Recognition of a helical surface on a sulfur-transfer protein

A surface that mixes nonpolar and charged side chains poses a double problem: a binder must displace water from the former without burying the latter unpaired. The largely helical site in this case belonged to tRNA 2-thiouridine synthesizing protein A/cysteine desulfurase from Actinomycetes, and the binder was a 75-residue miniprotein. Nothing was measured experimentally; all structures and binding effects were computational predictions.

The target sequence, possibly a single domain of the protein: MSAPAPDLELDCRDLRCPRPVIELARHLAEVPVGGVLAVVATDVAARTDVPAWCRMRGQEFLGEDAADDGAPRYLVRRLS

The starting binder: SPRVVFDVYIDTKHDFAVVLIREGDEYHFVFIFSIEEAKKYIEEVKKRYRLLRMTKRIDYDDLNIVIFTLEVLEN

Co-folded model of the target and the binder:
């Protein structure tokens, strides 16, 4: 089962913690409820930060895959 | 004595704050949905912790973000 294609992808490759999560928080409302926002981030902290943010804010963490260049990509479904 | 660092990121355009709390290698976020609530949060931190240093930074590459760093010790 593959993750759905994102409705919006944020390029956070050069941003350090907590900027990728700040960008996630700022842009989630641009995705419809039920839609998917992707965060591409190279700071290893994002691997723990994005799932933790989802838990704290009641959103769904769908998992991690890779962007075209191999950078980690974190997938979030907007629930509210 | 353990030292705790609070990095408070305020997004003035969207009226929210993110607090990154760091203690050694461990950290977590607290999202605060209004600047007024963020001010209250900072005042509670000052009551629970002895303030060692407060630094204000303005991120000119992103004029929507004002950063405060509080370095404290647990009381």
């Amino acid at each position: 089962m593959s993750a759905p294609a994102p409705d919006l992808e944020l390029d956070c490759r050069d941003l350090r913690c907590p900027r990728p999560v700040i960008e996630l928080a700022r842009h989630l409302a641009e995705v419809p409820v039920g839609g998917v926002l992707a965060v591409v981030a190279t700071d290893v902290a994002a691997r723990t930060d994005v799932p933790a943010w989802c838990r704290m804010r009641g959103q769904e963490f769908l998992g991690e895959d890779a962007a075209d260049d191999g950078a980690p990509r974190y997938l979030v479904r907007r629930l509210s | 004595s353990p030292r705790v660092v609070f990095d408070v990121y305020i997004d003035t355009k969207h009226d929210f704050a993110v607090v990154l709390i760091r203690e050694g290698d461990e950290y977590h976020f607290v999202f605060i949905f209004s600047i007024e609530e963020a001010k209250k949060y900072i005042e509670e931190v000052k009551k629970r912790y002895r303030l060692l240093r407060m630094t204000k930074r303005i991120d000119y590459d992103d004029l929507n973000i004002v950063i405060f760093t509080l370095e404290v010790l647990e009381n």

The first mutant carried Tyr27→Arg on the binder's third strand. What the tyrosine touched was unknown, since the starting design could not be placed reliably on the target. Predicted affinity increased greatly, and this mutant became the working design. Arg27 formed a salt bridge with target Asp49, a pairing that probably helped fix the binder in one orientation.

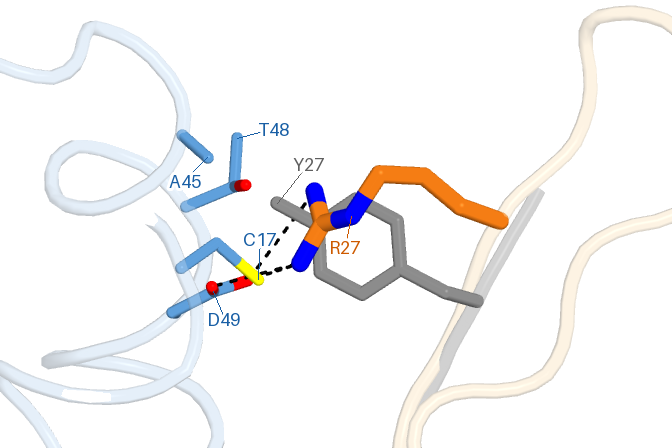
Tyr27→Arg is shown with the old side chain gray, the new one orange, and target Cys17, Ala45, Thr48 and Asp49 blue. Dashes in these pictures mark polar contacts in a single prediction; the description keeps to bonds found in a majority of the models.

Phe31→Met and Asn64→Ser came together. Phe31, also on the third strand, had rested against target Ala25, Trp53 and Arg57, while loop residue Asn64 grazed target Arg26. The mutant ranked lower. Methionine kept Ala25 and Trp53 but lost Arg57, and serine made no lasting contact. Binder Asp62 also lost its salt bridge to Arg26, while Asp61 gained one to target Arg19. A flexible chain may have replaced the flat ring poorly, but neither edit could be blamed alone.

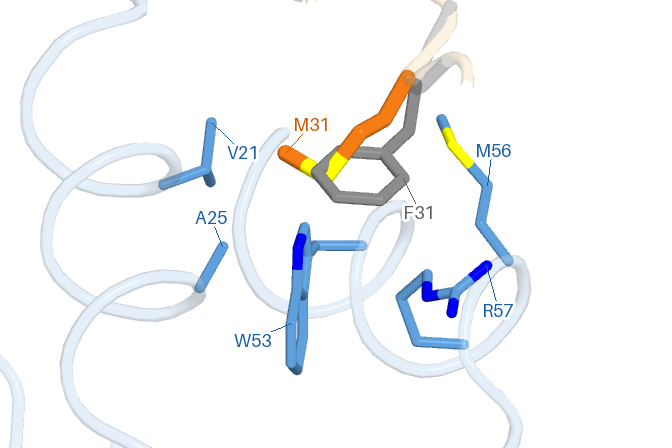
Phe31→Met is shown with target Val21, Ala25, Trp53, Met56 and Arg57.

Phe29→Ile replaced a third-strand ring that touched target Val21, Asp49, Ala52, Trp53 and Met56. Predicted affinity decreased. Isoleucine retained only Asp49, and binder Val18 and Phe31 lost contacts too, suggesting that the smaller side chain left this patch underfilled.

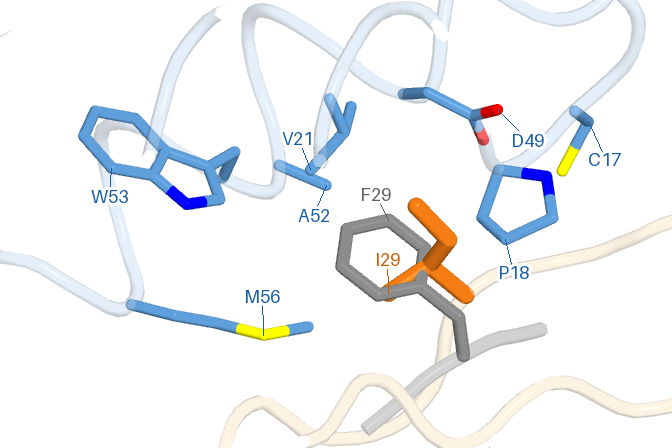
Phe29→Ile is shown with target Val21, Asp49, Ala52, Trp53 and Met56.

The next mutant combined the same Phe29→Ile edit with Phe33→Pro, at a loop position that had leaned on target Arg57. It ranked far higher, and both edits entered the working design. Ile29 now reached target Val21, Asp49 and Met56, binder Phe31 exchanged target Ala25 for Met56, and Pro33 only brushed Arg57. Since Ile29 alone had ranked lower, proline evidently made the difference, perhaps by restraining the loop so that the strand seated better. Proline was not tested without Ile29.

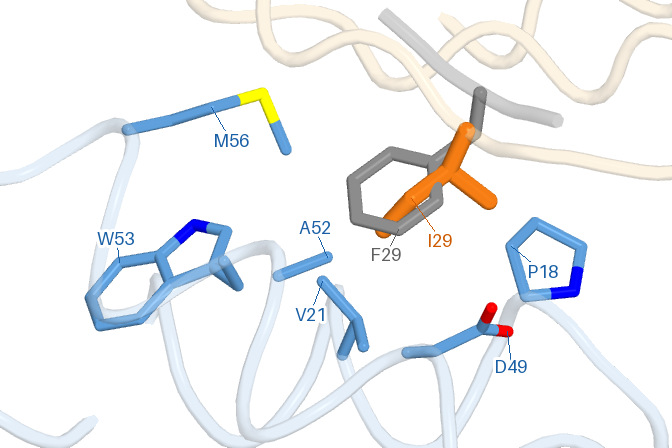
Phe29→Ile is shown with target Pro18, Val21, Asp49, Trp53 and Met56.

Val30→Ile and Ile65→His altered a third-strand residue that skimmed target Met56 and a fifth-strand residue lying against target Ile22 and Arg26. A large decrease in predicted affinity followed. Both positions kept their contacts, and histidine added a hydrogen bond to Arg26. Burying a polar ring beside Ile22 may have cost more than that bond returned, although the two edits were not separated.

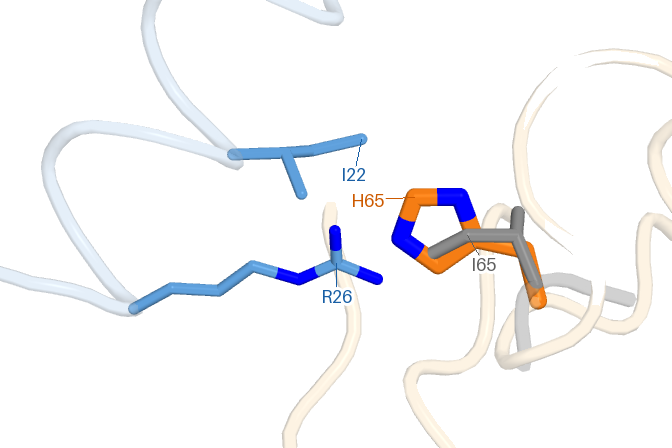
Ile65→His is shown with target Ile22 and Arg26.

On the second strand, Phe16→Ile removed a ring spanning target Ile22, Ala25 and Arg26. This mutant ranked far lower. Isoleucine reached only Ala25, and packing shifted around binder Ile29 and Phe31. A short, branched side chain apparently could not cover the same stretch of helix.

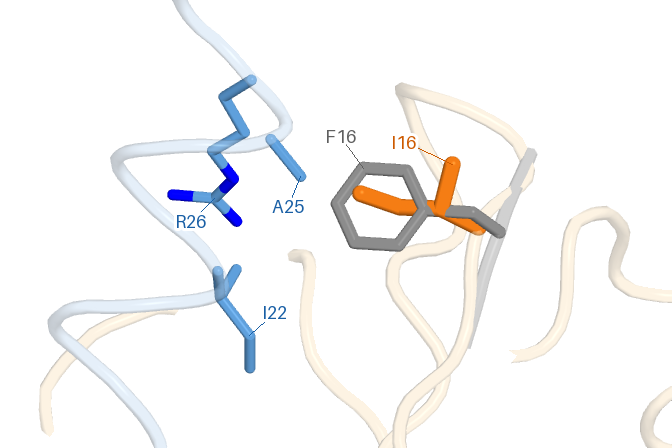
Phe16→Ile is shown with target Ile22, Ala25 and Arg26.

Arg27→Ile exchanged the residue that lay against target Ala45 and paired with Asp49. Predicted affinity fell sharply. Isoleucine found no steady partner, and binder Ile29 lost target Met56, supporting the view that the charge pair anchored this strand.

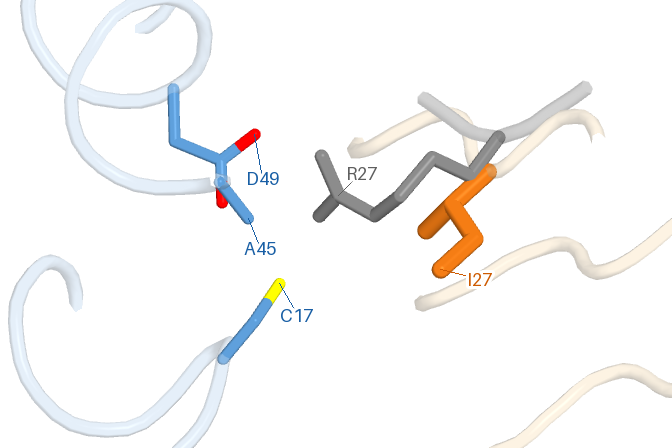
Arg27→Ile is shown with target Cys17, Ala45 and Asp49.

Phe31→Tyr added a hydroxyl to the ring that met target Trp53, Met56 and Arg57. The result ranked far below the working design. Tyrosine touched the same residues, so the contacts offered no explanation; the hydroxyl may have lost water without gaining a partner.

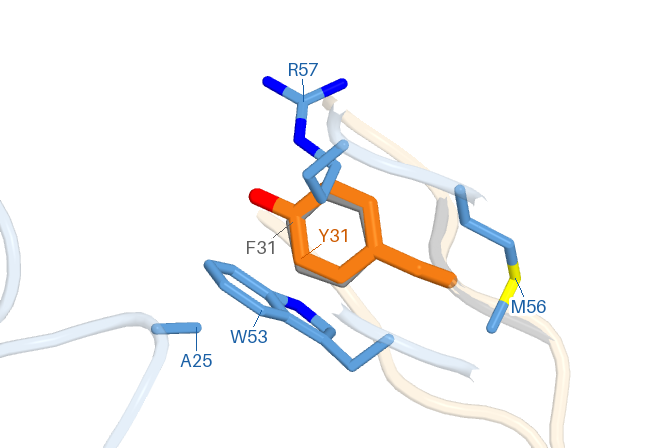
Phe31→Tyr is shown with target Ala25, Trp53, Met56 and Arg57.

In the binder's first helix, Lys40→Arg changed a residue with no persistent target contact. Predicted affinity decreased. Arginine likewise stayed off the target, and a new contact between binder Phe31 and target Ala25 did not explain the decline.

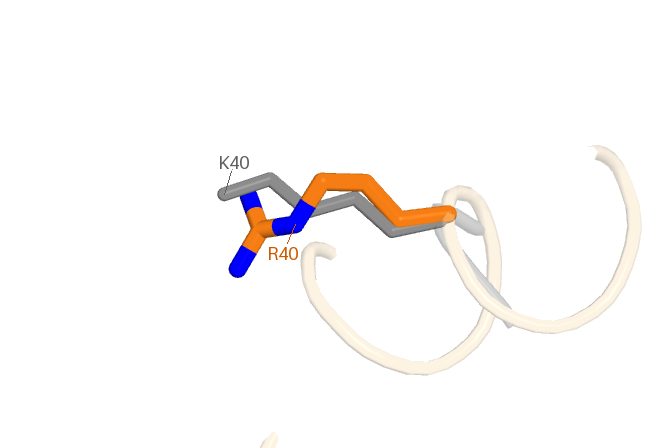
Lys40→Arg is shown with no target residue near enough to draw.

His14→Asn shortened a loop residue that lay against target Arg26. The mutant ranked much lower. Asparagine scarcely reached the arginine, suggesting that the imidazole ring supplied useful packing in this design.

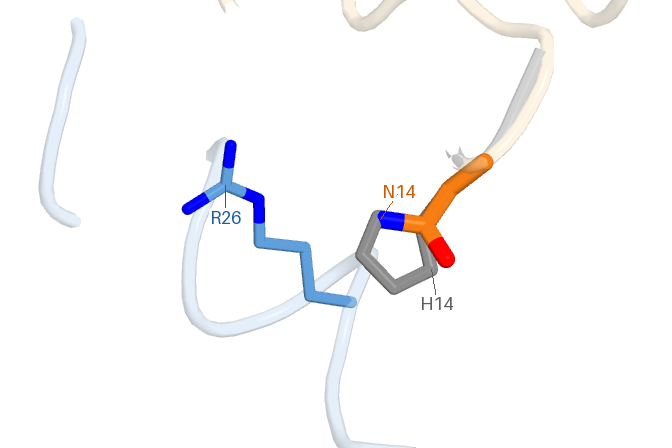
His14→Asn is shown with target Arg26.

Ile67→Tyr enlarged a fifth-strand residue in glancing contact with target Arg19. Predicted affinity decreased steeply. Tyrosine engaged Arg19 no more fully; binder Tyr9 gained a contact there, while Ile29 lost target Met56. The added bulk may have shifted the sheet on the target.

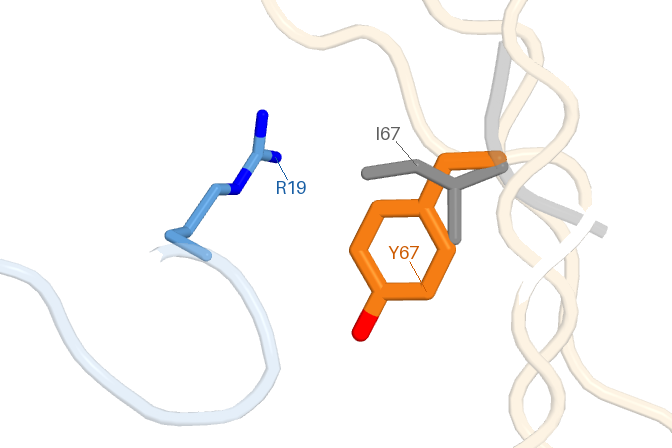
Ile67→Tyr is shown with target Arg19.

Tyr60→Pro changed a loop residue that had no regular partner on the target. The mutant ranked higher and became the working design. Proline made no steady contact either, so the benefit was presumably indirect, perhaps a stiffening of the loop bearing binder Asp59 and Asp62.

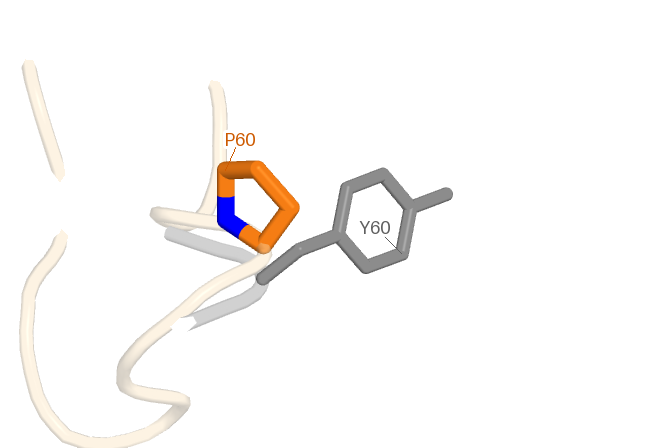
Tyr60→Pro is shown with no target residue near enough to draw.

Phe16→Tyr was then paired with Ile65→Asn. Phe16 had covered target Ile22, Ala25 and Arg26, while Ile65 by now only grazed Ile22 and Arg26. The pair ranked far lower. No reliable binding arrangement emerged, so new contacts could not be assigned. Both edits added polarity near Ile22, a plausible penalty that could not be divided between them.

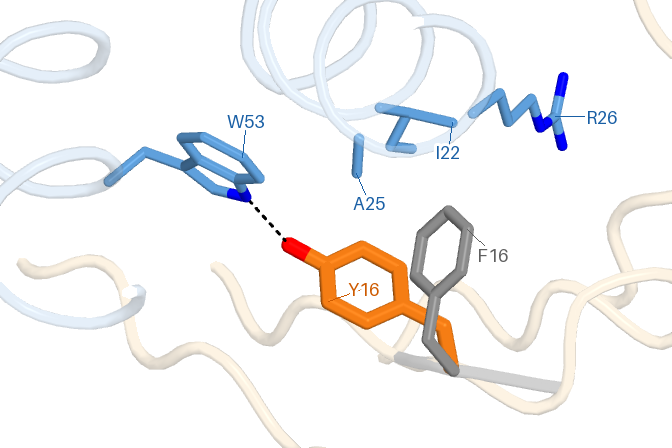
Phe16→Tyr is shown with target Ile22, Ala25, Arg26 and Trp53.

Asp61→Glu lengthened a loop residue that just reached target Arg19. Predicted affinity was essentially unchanged, and the edit was not kept. Glutamate lay along Arg19 and formed a salt bridge, whose value was possibly offset by desolvation and the ordering of a longer chain.

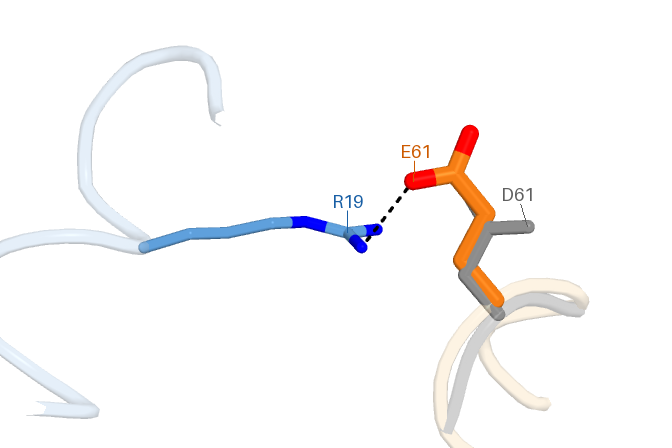
Asp61→Glu is shown with target Arg19.

His14→Asn was tried again, now alongside Pro60, with the histidine still resting on target Arg26. This time the mutant ranked about level with the working design, which retained histidine. Asparagine again made only marginal contact, so the contacts did not explain the differing outcomes. The ring's importance may have depended on the rest of the binder, or the earlier penalty may have been overestimated.

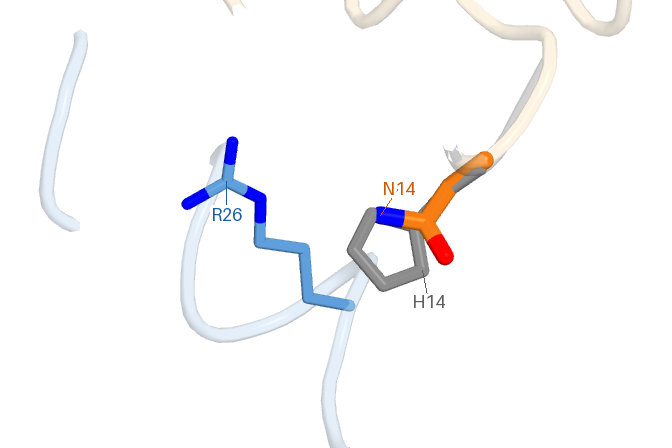
His14→Asn is shown beside target Arg26.

Asp25→Gly, in a binder loop, and Ile35→Val, in its first helix, altered residues without stable target contacts. The ranking hardly moved, and neither edit was retained. The new residues also stayed clear of the target, which probably accounted for the tolerance.

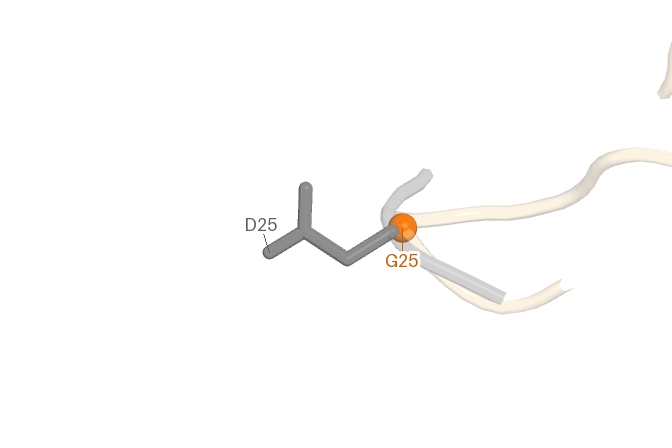
Asp25→Gly is shown with no target residue near enough to draw.

The best design overall carried Tyr27→Arg, Phe29→Ile, Phe33→Pro and Tyr60→Pro. It ranked far higher than the start, and its interface was predicted with confidence.

Its sequence: SPRVVFDVYIDTKHDFAVVLIREGDERHIVFIPSIEEAKKYIEEVKKRYRLLRMTKRIDPDDLNIVIFTLEVLEN

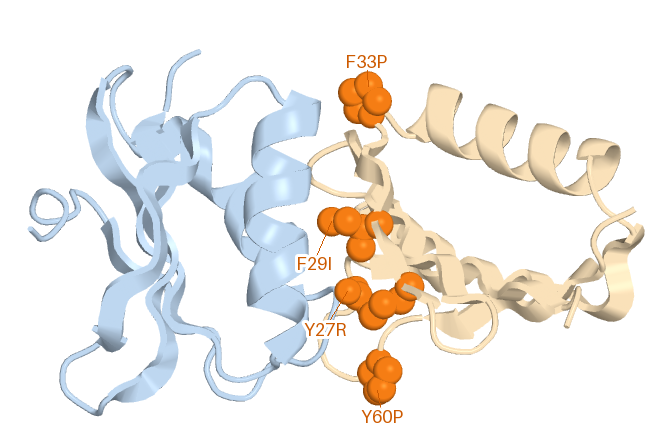
The whole final complex is shown with the target pale blue, the binder pale orange and the side chains that differ from the start as orange spheres.

Against this target, the predictions favored a sheet with a nonpolar face bordered by complementary charges. Binder position 27 called for a long cationic side chain, arginine, to reach target Asp49. Phenylalanine was preferred at position 16, across target Ile22, Ala25 and Arg26, and at position 31, against target Trp53, Met56 and Arg57. Binder Ile29 was favored only in company with Pro33, and proline also suited loop position 60. Binder His14 rested on target Arg26, though evidence for its importance was mixed.

Other contacts were modelled but never tested by an edit. Binder Tyr9, Val18 and Leu20 together covered target Cys17, Pro18 and Ile22, while binder Asp11, Asp59 and Asp62 supplied partners for target Arg19 and Arg26. The predictions argued against removing the charge at binder position 27, shrinking the ring at 16, adding a hydroxyl at 31 or placing a bulky ring at 67. Polar residues at 65 were also suspect, although they appeared only alongside other edits.